Student: The target is a DUF2169 domain-containing protein from Dyella, possibly just one domain: MAMKFNPVSMQELGNACMPDQAQPGFYYRQGKEIVLVALNMAEQQAEPGPTYLCFSGERVEHRRSIPNALLIPLNSLELRFHIEGAAEQVKFTAGIAIDYYQEPALLLVDDHPHILLKDFPDEPRGDPRFHRYRLMLNLATRQVVRLSPGKTLIVFDHVVMSGQQQDVAASEKMAVLKLRPDDRGR

The starting design is a 69-residue minibinder: SDRVRVGEFLVTRRRLRRMQEFYEWVLRFAAENPGEGSPEQILLESFEDIPEDRDFARAFLEWRRENGL

Here is the predicted structure of the unmutated complex.
């Protein structure tokens, strides 16, 4: 099963830039990765700062920084999600939804696509009693937000995420989103 | 069937497996932080905001004991 998501199209090409000049909400190429620069709305700061979603073709990683190297903006990236596993409707509670924090996964929250994120990969796992402070990328706003307790979600077990630029015929695999990496899709 | 009885709860095998995996995180955290309480106490604290989930966590701990886990 395939699901397409076409977030706001960026018809205007930005300029190549360094990370300190990157615009939130834009997708960039940096080396072999596609990088989304996003505002981190989940931290309590007067001005939300940037955070980075790095798509390697196999994984998405949520990072506090990226290498100090050139970013090349991508033209009107259309996201596509190929659903290869089961979908499950769950109420986000501490008991059921907590296992969804093991790997990034595709969620529908109020019918809008999000990517559930791990905590920063270079930081140790936290106290399980604070599991309700999990982060997700809102794909419509391109902002990182908190996942609220009590929300009803649809969670997808195994998804292949790809993107296609306006002027490029072939799509590019961005990540594989497996909720349970050792689960054979059951 | 894909259902398992855990105390008063009838749950999917997937839901039970997810609770088992969360409890493994609790066990590791408790071992690394001995002053934070027992693994059982930490599990229950993780669900204290939602009584139904807390009740399931209690049933899960009893289910583990009944099955020698």
């Amino acid at each position: 099963m395939a699901m397409k998501f076409n977030p706001v199209s960026m018809q205007e090409l930005g300029n190549a830039c360094m990370p300190d000049q990157a615009q939130p909400g834009f997708y960039y190429r940096q080396g072999k990765e596609i990088v989304l620069v996003a505002l981190n709305m989940a931290e309590q700061q007067a001005e939300p700062g940037p955070t980075y979603l790095c798509f390697s073709g196999e994984r998405v990683e949520h990072r506090r920084s990226i290498p100090n190297a050139l970013l090349i903006p991508l033209n009107s990236l259309e996201l596509r999600f190929h659903i290869e596993g089961a979908a499950e409707q769950v109420k986000f509670t501490a008991g059921i939804a907590i296992d969804y924090y093991q790997e990034p996964a595709l969620l529908l929250v109020d019918d809008h696509p999000h990517i559930l994120l791990k905590d920063f990969p270079d930081e140790p796992r936290g106290d399980p009693r604070f599991h309700r402070y999990r982060l997700m990328l809102n794909l419509a706003t391109r902002q990182v937000v908190r996942l609220s307790p009590g929300k009803t979600l649809i969670v997808f077990d195994h998804v292949v995420m790809s993107g296609q630029q306006q002027d490029v015929a072939a799509s590019e695999k961005m990540a594989v989103l497996k909720l349970r990496p050792d689960d054979r899709g059951r | 069937s894909d259902r398992v009885r855990v105390g008063e709860f009838l749950v999917t095998r997937r839901r039970l497996r997810r609770m088992q995996e969360f409890y493994e995180w609790v066990l590791r955290f408790a071992a690394e932080n001995p002053g934070e309480g027992s693994p059982e106490q930490i599990l229950l604290e993780s669900f204290e905001d939602i009584p139904e989930d807390r009740d399931f966590a209690r049933a899960f701990l009893e289910w583990r004991r009944e099955n020698g886990l």

How does it sit?

Tutor: Every structure and outcome here is computed, with no experiment behind it. The binder's first helix lays Phe22, Trp25, Val26 and Phe29 around the target's Pro128. Its second helix meets the target's Arg129, Ala94 and Gly95, while the following loop and third helix reach the target's Thr93.

Student: Binder Phe29 rests against target Asp127 and Pro128. Tell me plainly whether phenylalanine 29 to glutamate helps or harms binding.

Tutor: It harms predicted binding, and no reliable pose emerges. Glutamate probably sacrifices packing while bringing negative charge beside Asp127.

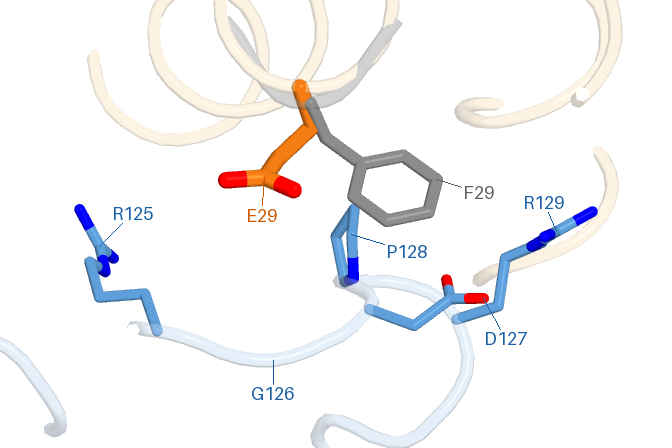
Phenylalanine 29 to glutamate, overlaid on the earlier pose, with the old side chain gray, the new one orange and target residues Arg125 to Arg129 blue. In every panel, a dashed line is a polar contact in that particular model; only those that persist from model to model count as bonds in the text.

Student: Assume phenylalanine 29 to tyrosine instead. Is binding predicted to drop?

Tutor: No, it's predicted to rise, and this variant becomes the baseline. The pose shifts, and Tyr29 keeps both contacts, adds target Gly126 and hydrogen-bonds to Asp127. Keeping the ring while extending its reach plausibly explains the gain.

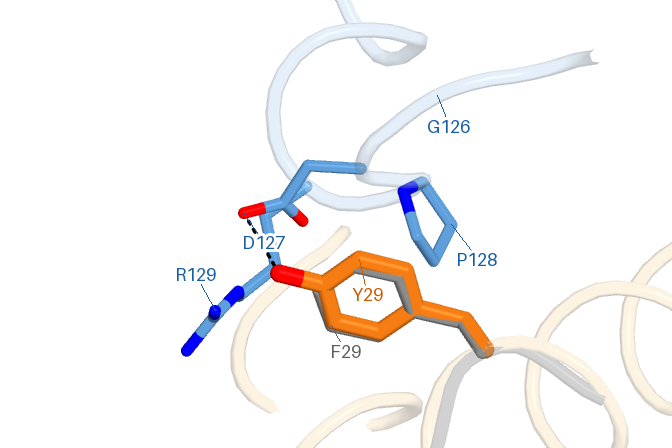
Phenylalanine 29 to tyrosine beside target Gly126 to Arg129, with the old binder overlaid on the new pose.

Student: Binder Phe22 nestles against target Ile98, Pro128 and His131. Any binding penalty from phenylalanine 22 to leucine?

Tutor: Yes, a predicted penalty. The binder shifts, and leucine only grazes the target's Pro128 and Arg132. It seems too small to replace the ring.

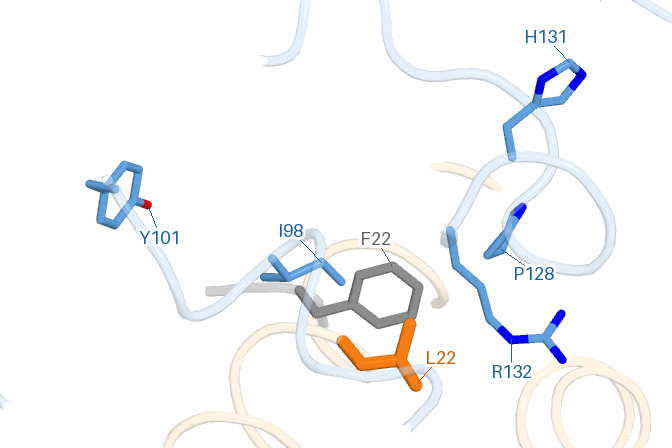
Phenylalanine 22 to leucine, with target Ile98, Pro128, His131 and Arg132.

Student: Binder Ile42, in the second helix, leans on target Arg129. Does isoleucine 42 to tryptophan compromise recognition?

Tutor: Yes, predicted recognition suffers badly. The binder has no dependable placement, so contacts can't explain it, though the bulky indole may not fit.

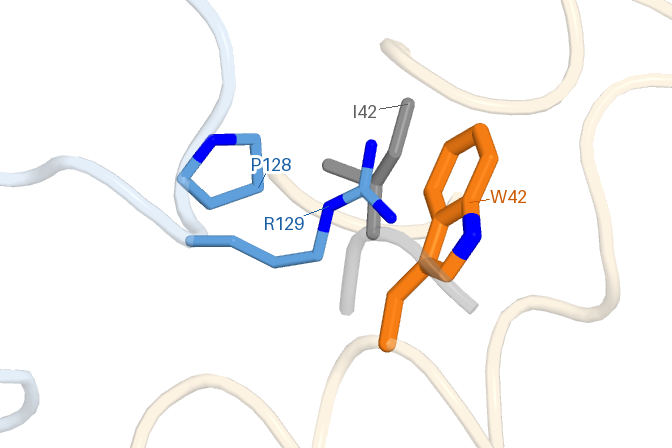
Isoleucine 42 to tryptophan, with target Pro128 and Arg129.

Student: One turn along, binder Ser46 also touches Arg129. Does serine 46 to threonine help or harm?

Tutor: It helps predicted binding greatly, and joins Tyr29 in the baseline. Thr46 contacts both Arg129 and Arg132 of the target. Its extra methyl probably fills a small gap between their side chains, outweighing some packing lost along the first helix.

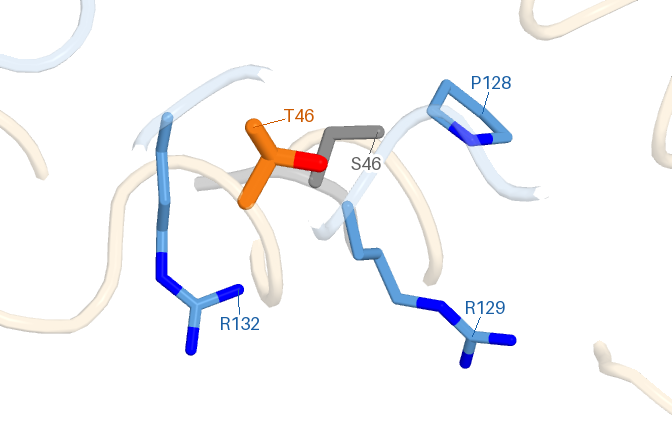
Serine 46 to threonine, with target Pro128, Arg129 and Arg132.

Student: Next door, binder Phe47 covers target Ala94, Gly95 and Ile98. Suppose we mutate phenylalanine 47 to tyrosine. Is binding predicted to drop?

Tutor: Yes, sharply. Tyrosine keeps Gly95 and Ile98 but loses Ala94. This largely nonpolar patch may offer the hydroxyl neither room nor a partner.

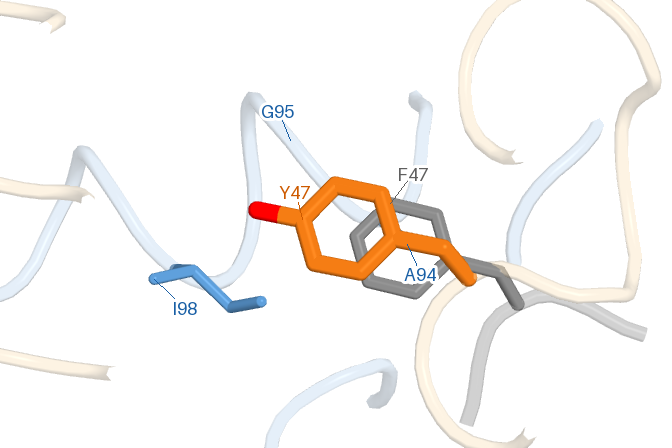
Phenylalanine 47 to tyrosine, with target Ala94, Gly95 and Ile98.

Student: In the first helix, Trp25 lies against target Arg125, Pro128 and His131, and hydrogen-bonds to the backbone of Pro124 and Gly126. Any penalty from tryptophan 25 to aspartate?

Tutor: Yes, a large one is predicted. Aspartate makes no lasting contact with the target. A short acid presumably can't replace the indole's broad surface or its hydrogen-bond donor.

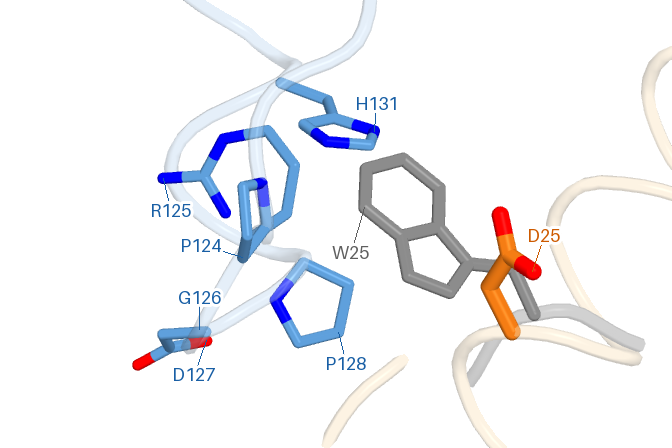
Tryptophan 25 to aspartate, with target Pro124 to Pro128 and His131.

Student: In this baseline, Tyr29 lies along target Gly126, Asp127 and Pro128, without its earlier hydrogen bond. Does tyrosine 29 to lysine compromise recognition?

Tutor: No, predicted recognition is about the same, and Tyr29 stays. Lysine retains Gly126 and Pro128, though binder Glu36 loses its salt bridge to target Arg129. Lysine's long chain may stand in for the ring, with a charge better suited than glutamate's to nearby Asp127.

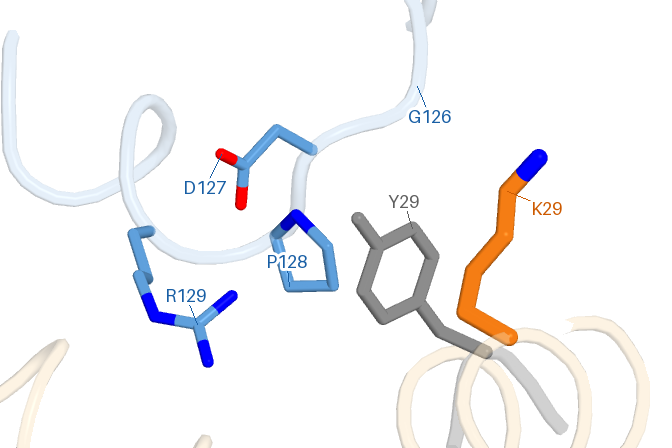
Tyrosine 29 to lysine, with target Gly126 to Arg129.

Student: Back to binder Ile42, against target Arg129. Plainly, does isoleucine 42 to glutamate help or harm?

Tutor: It severely harms predicted binding. Rather than pairing with Arg129, glutamate meets the target's Met3, Lys4 and Phe5 in a different pose, hydrogen-bonding to Phe5's backbone. Together with the tryptophan result, this suggests the original site needs a compact hydrophobic residue.

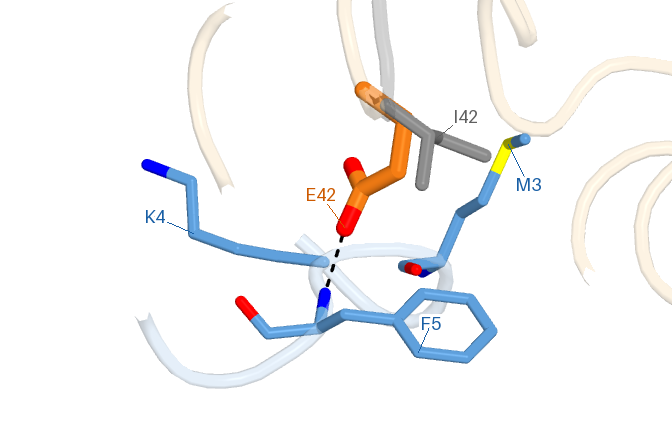
Isoleucine 42 to glutamate beside target Met3, Lys4 and Phe5, with the old binder overlaid on the new pose.

Student: Ile50, in the binder's loop, touches target Pro149 and Gly150. Assume isoleucine 50 to tyrosine. Is binding expected to fall?

Tutor: Yes, steeply. Tyrosine keeps Pro149 but trades Gly150 for target Ala94, and binder Thr46 loses target Arg132. The larger ring may push its neighbours out of place.

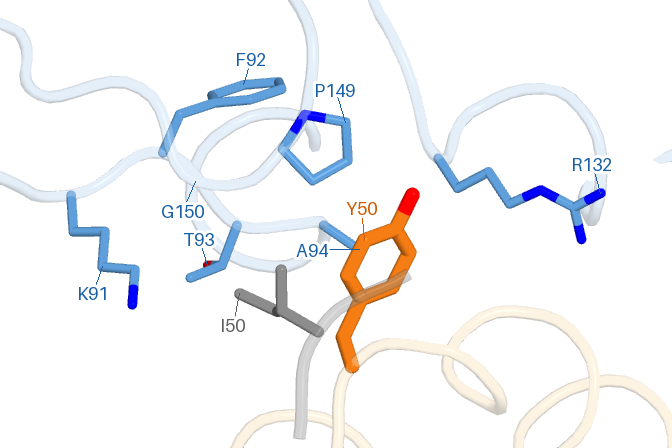
Isoleucine 50 to tyrosine, with target Ala94, Arg132, Pro149 and Gly150.

Student: Binder Thr46 sits against target Arg129 and Arg132. Any penalty from threonine 46 to tryptophan?

Tutor: Yes, a heavy predicted penalty, with no trustworthy pose. A space that accepts serine and favors threonine is probably too tight for an indole.

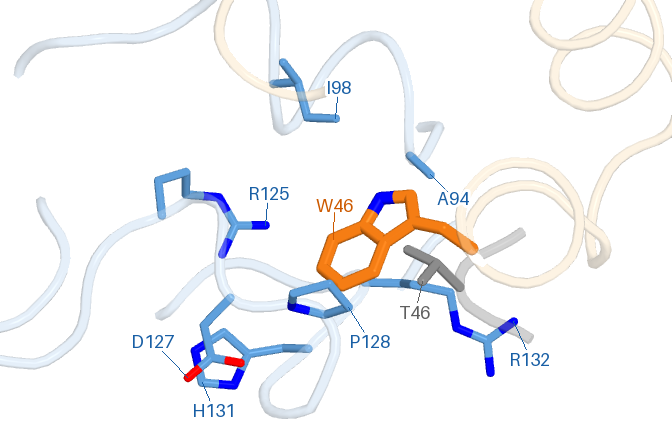
Threonine 46 to tryptophan, with target Ile98, Pro128, His131 and Arg132.

Student: What about something smaller than binder Ile50 against Pro149 and Gly150? Does isoleucine 50 to threonine compromise recognition?

Tutor: Yes, modelled recognition is far poorer. Threonine loses both target contacts and merely brushes Thr93. With tyrosine also disfavored, isoleucine's size and nonpolar character both seem to matter.

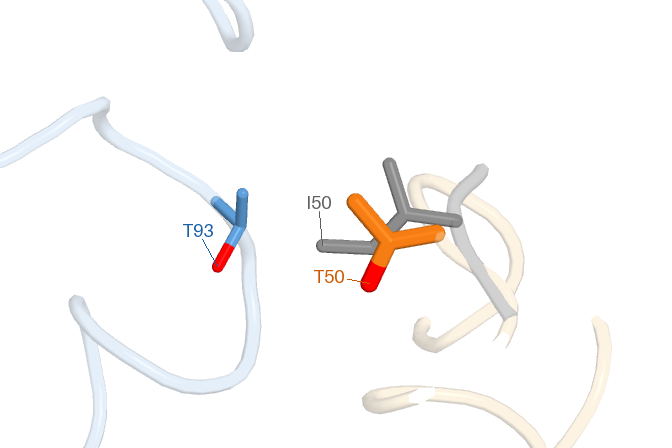
Isoleucine 50 to threonine beside target Thr93, with the old binder overlaid on the new pose.

Student: Binder Phe22 still meets target Ile98, Pro128 and His131. With Thr46 present, does phenylalanine 22 to leucine help or harm?

Tutor: It harms predicted binding, this time greatly. Leucine reaches only Ile98. In both backgrounds, it apparently can't span what the ring does.

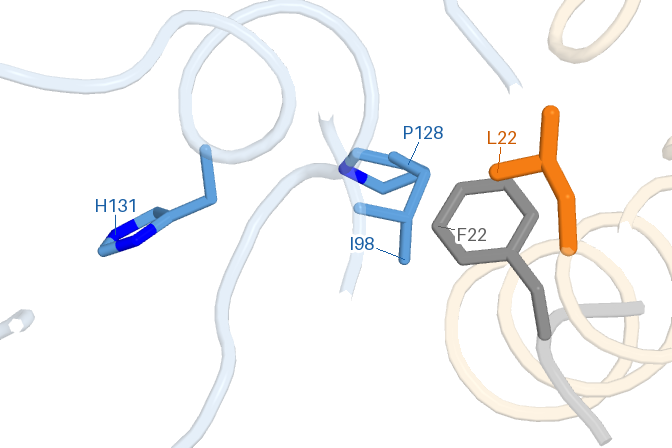
Phenylalanine 22 to leucine, with target Ile98, Pro128 and His131.

Student: Asp53, in the binder's third helix, touches target Thr93 and Ala94 and hydrogen-bonds to Ala94's backbone. Given aspartate 53 to histidine, is binding predicted to drop?

Tutor: Yes, by a lot. Histidine keeps only Thr93, and the hydrogen bond disappears. A small carboxylate probably suits the exposed backbone amide at the start of that target helix better.

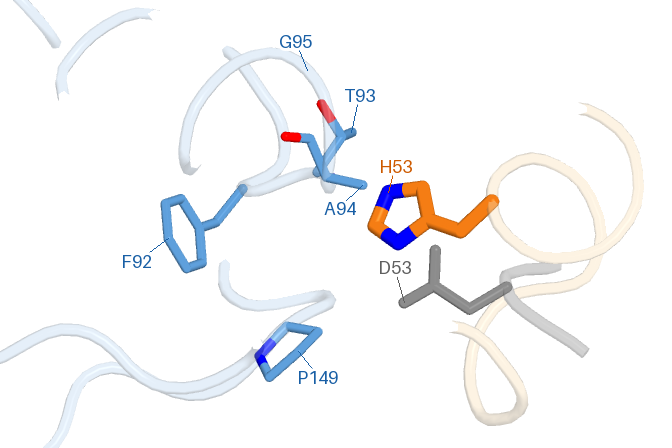
Aspartate 53 to histidine, with target Phe92 to Gly95 and Pro149.

Student: Val26, in the first helix, touches target Pro128. Any penalty from valine 26 to phenylalanine?

Tutor: Yes, the computed penalty is large. The new ring still touches Pro128, but binder Phe22 no longer does. The added bulk may displace a useful neighbour.

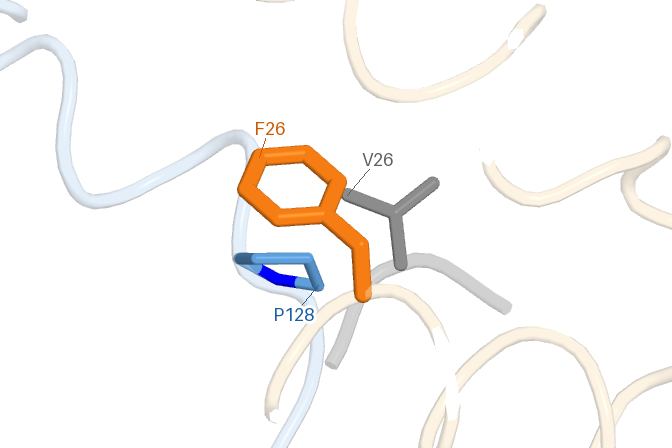
Valine 26 to phenylalanine, with target Pro128.

Student: Which design comes out best overall?

Tutor: The one combining phenylalanine 29 to tyrosine with serine 46 to threonine: SDRVRVGEFLVTRRRLRRMQEFYEWVLRYAAENPGEGSPEQILLETFEDIPEDRDFARAFLEWRRENGL

Its predicted binding is far better than the starting design's, and its interface is modelled with confidence.

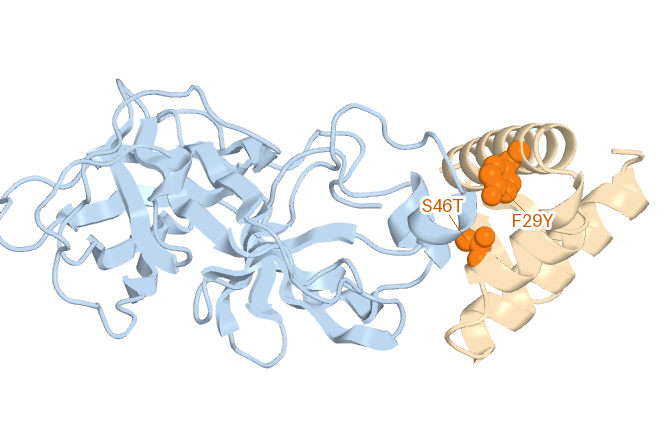
The final complex, with the target pale blue, the binder pale orange and the mutated Tyr29 and Thr46 as orange spheres.

Student: So what does this target want from a binder?

Tutor: The predictions favor a close fit around the target's Pro128, with aromatic Phe22 and Trp25 beside a small Val26. Binder position 29 favors tyrosine and tolerates lysine. Against the target's Arg129, compact Ile42 and Thr46 do best, with threonine also reaching Arg132. Binder Phe47 suits the nonpolar patch from Ala94 to Ile98, Ile50 suits Pro149 and Gly150, and Asp53 supplies the hydrogen bond to Ala94's backbone.

Salt bridges surround this core, including binder Arg14 with target Asp99 and Asp183, and binder acids with target Lys91, Arg129 and Arg132, though no mutation tests them directly.

The predictions argue against acids at binder positions 25, 29 and 42, large rings at 26, 42, 46 and 50, and smaller side chains at 22 and 50. They also disfavor histidine at 53 and tyrosine at 47, so the same added hydroxyl can help beside a polar loop and hurt over a nonpolar patch.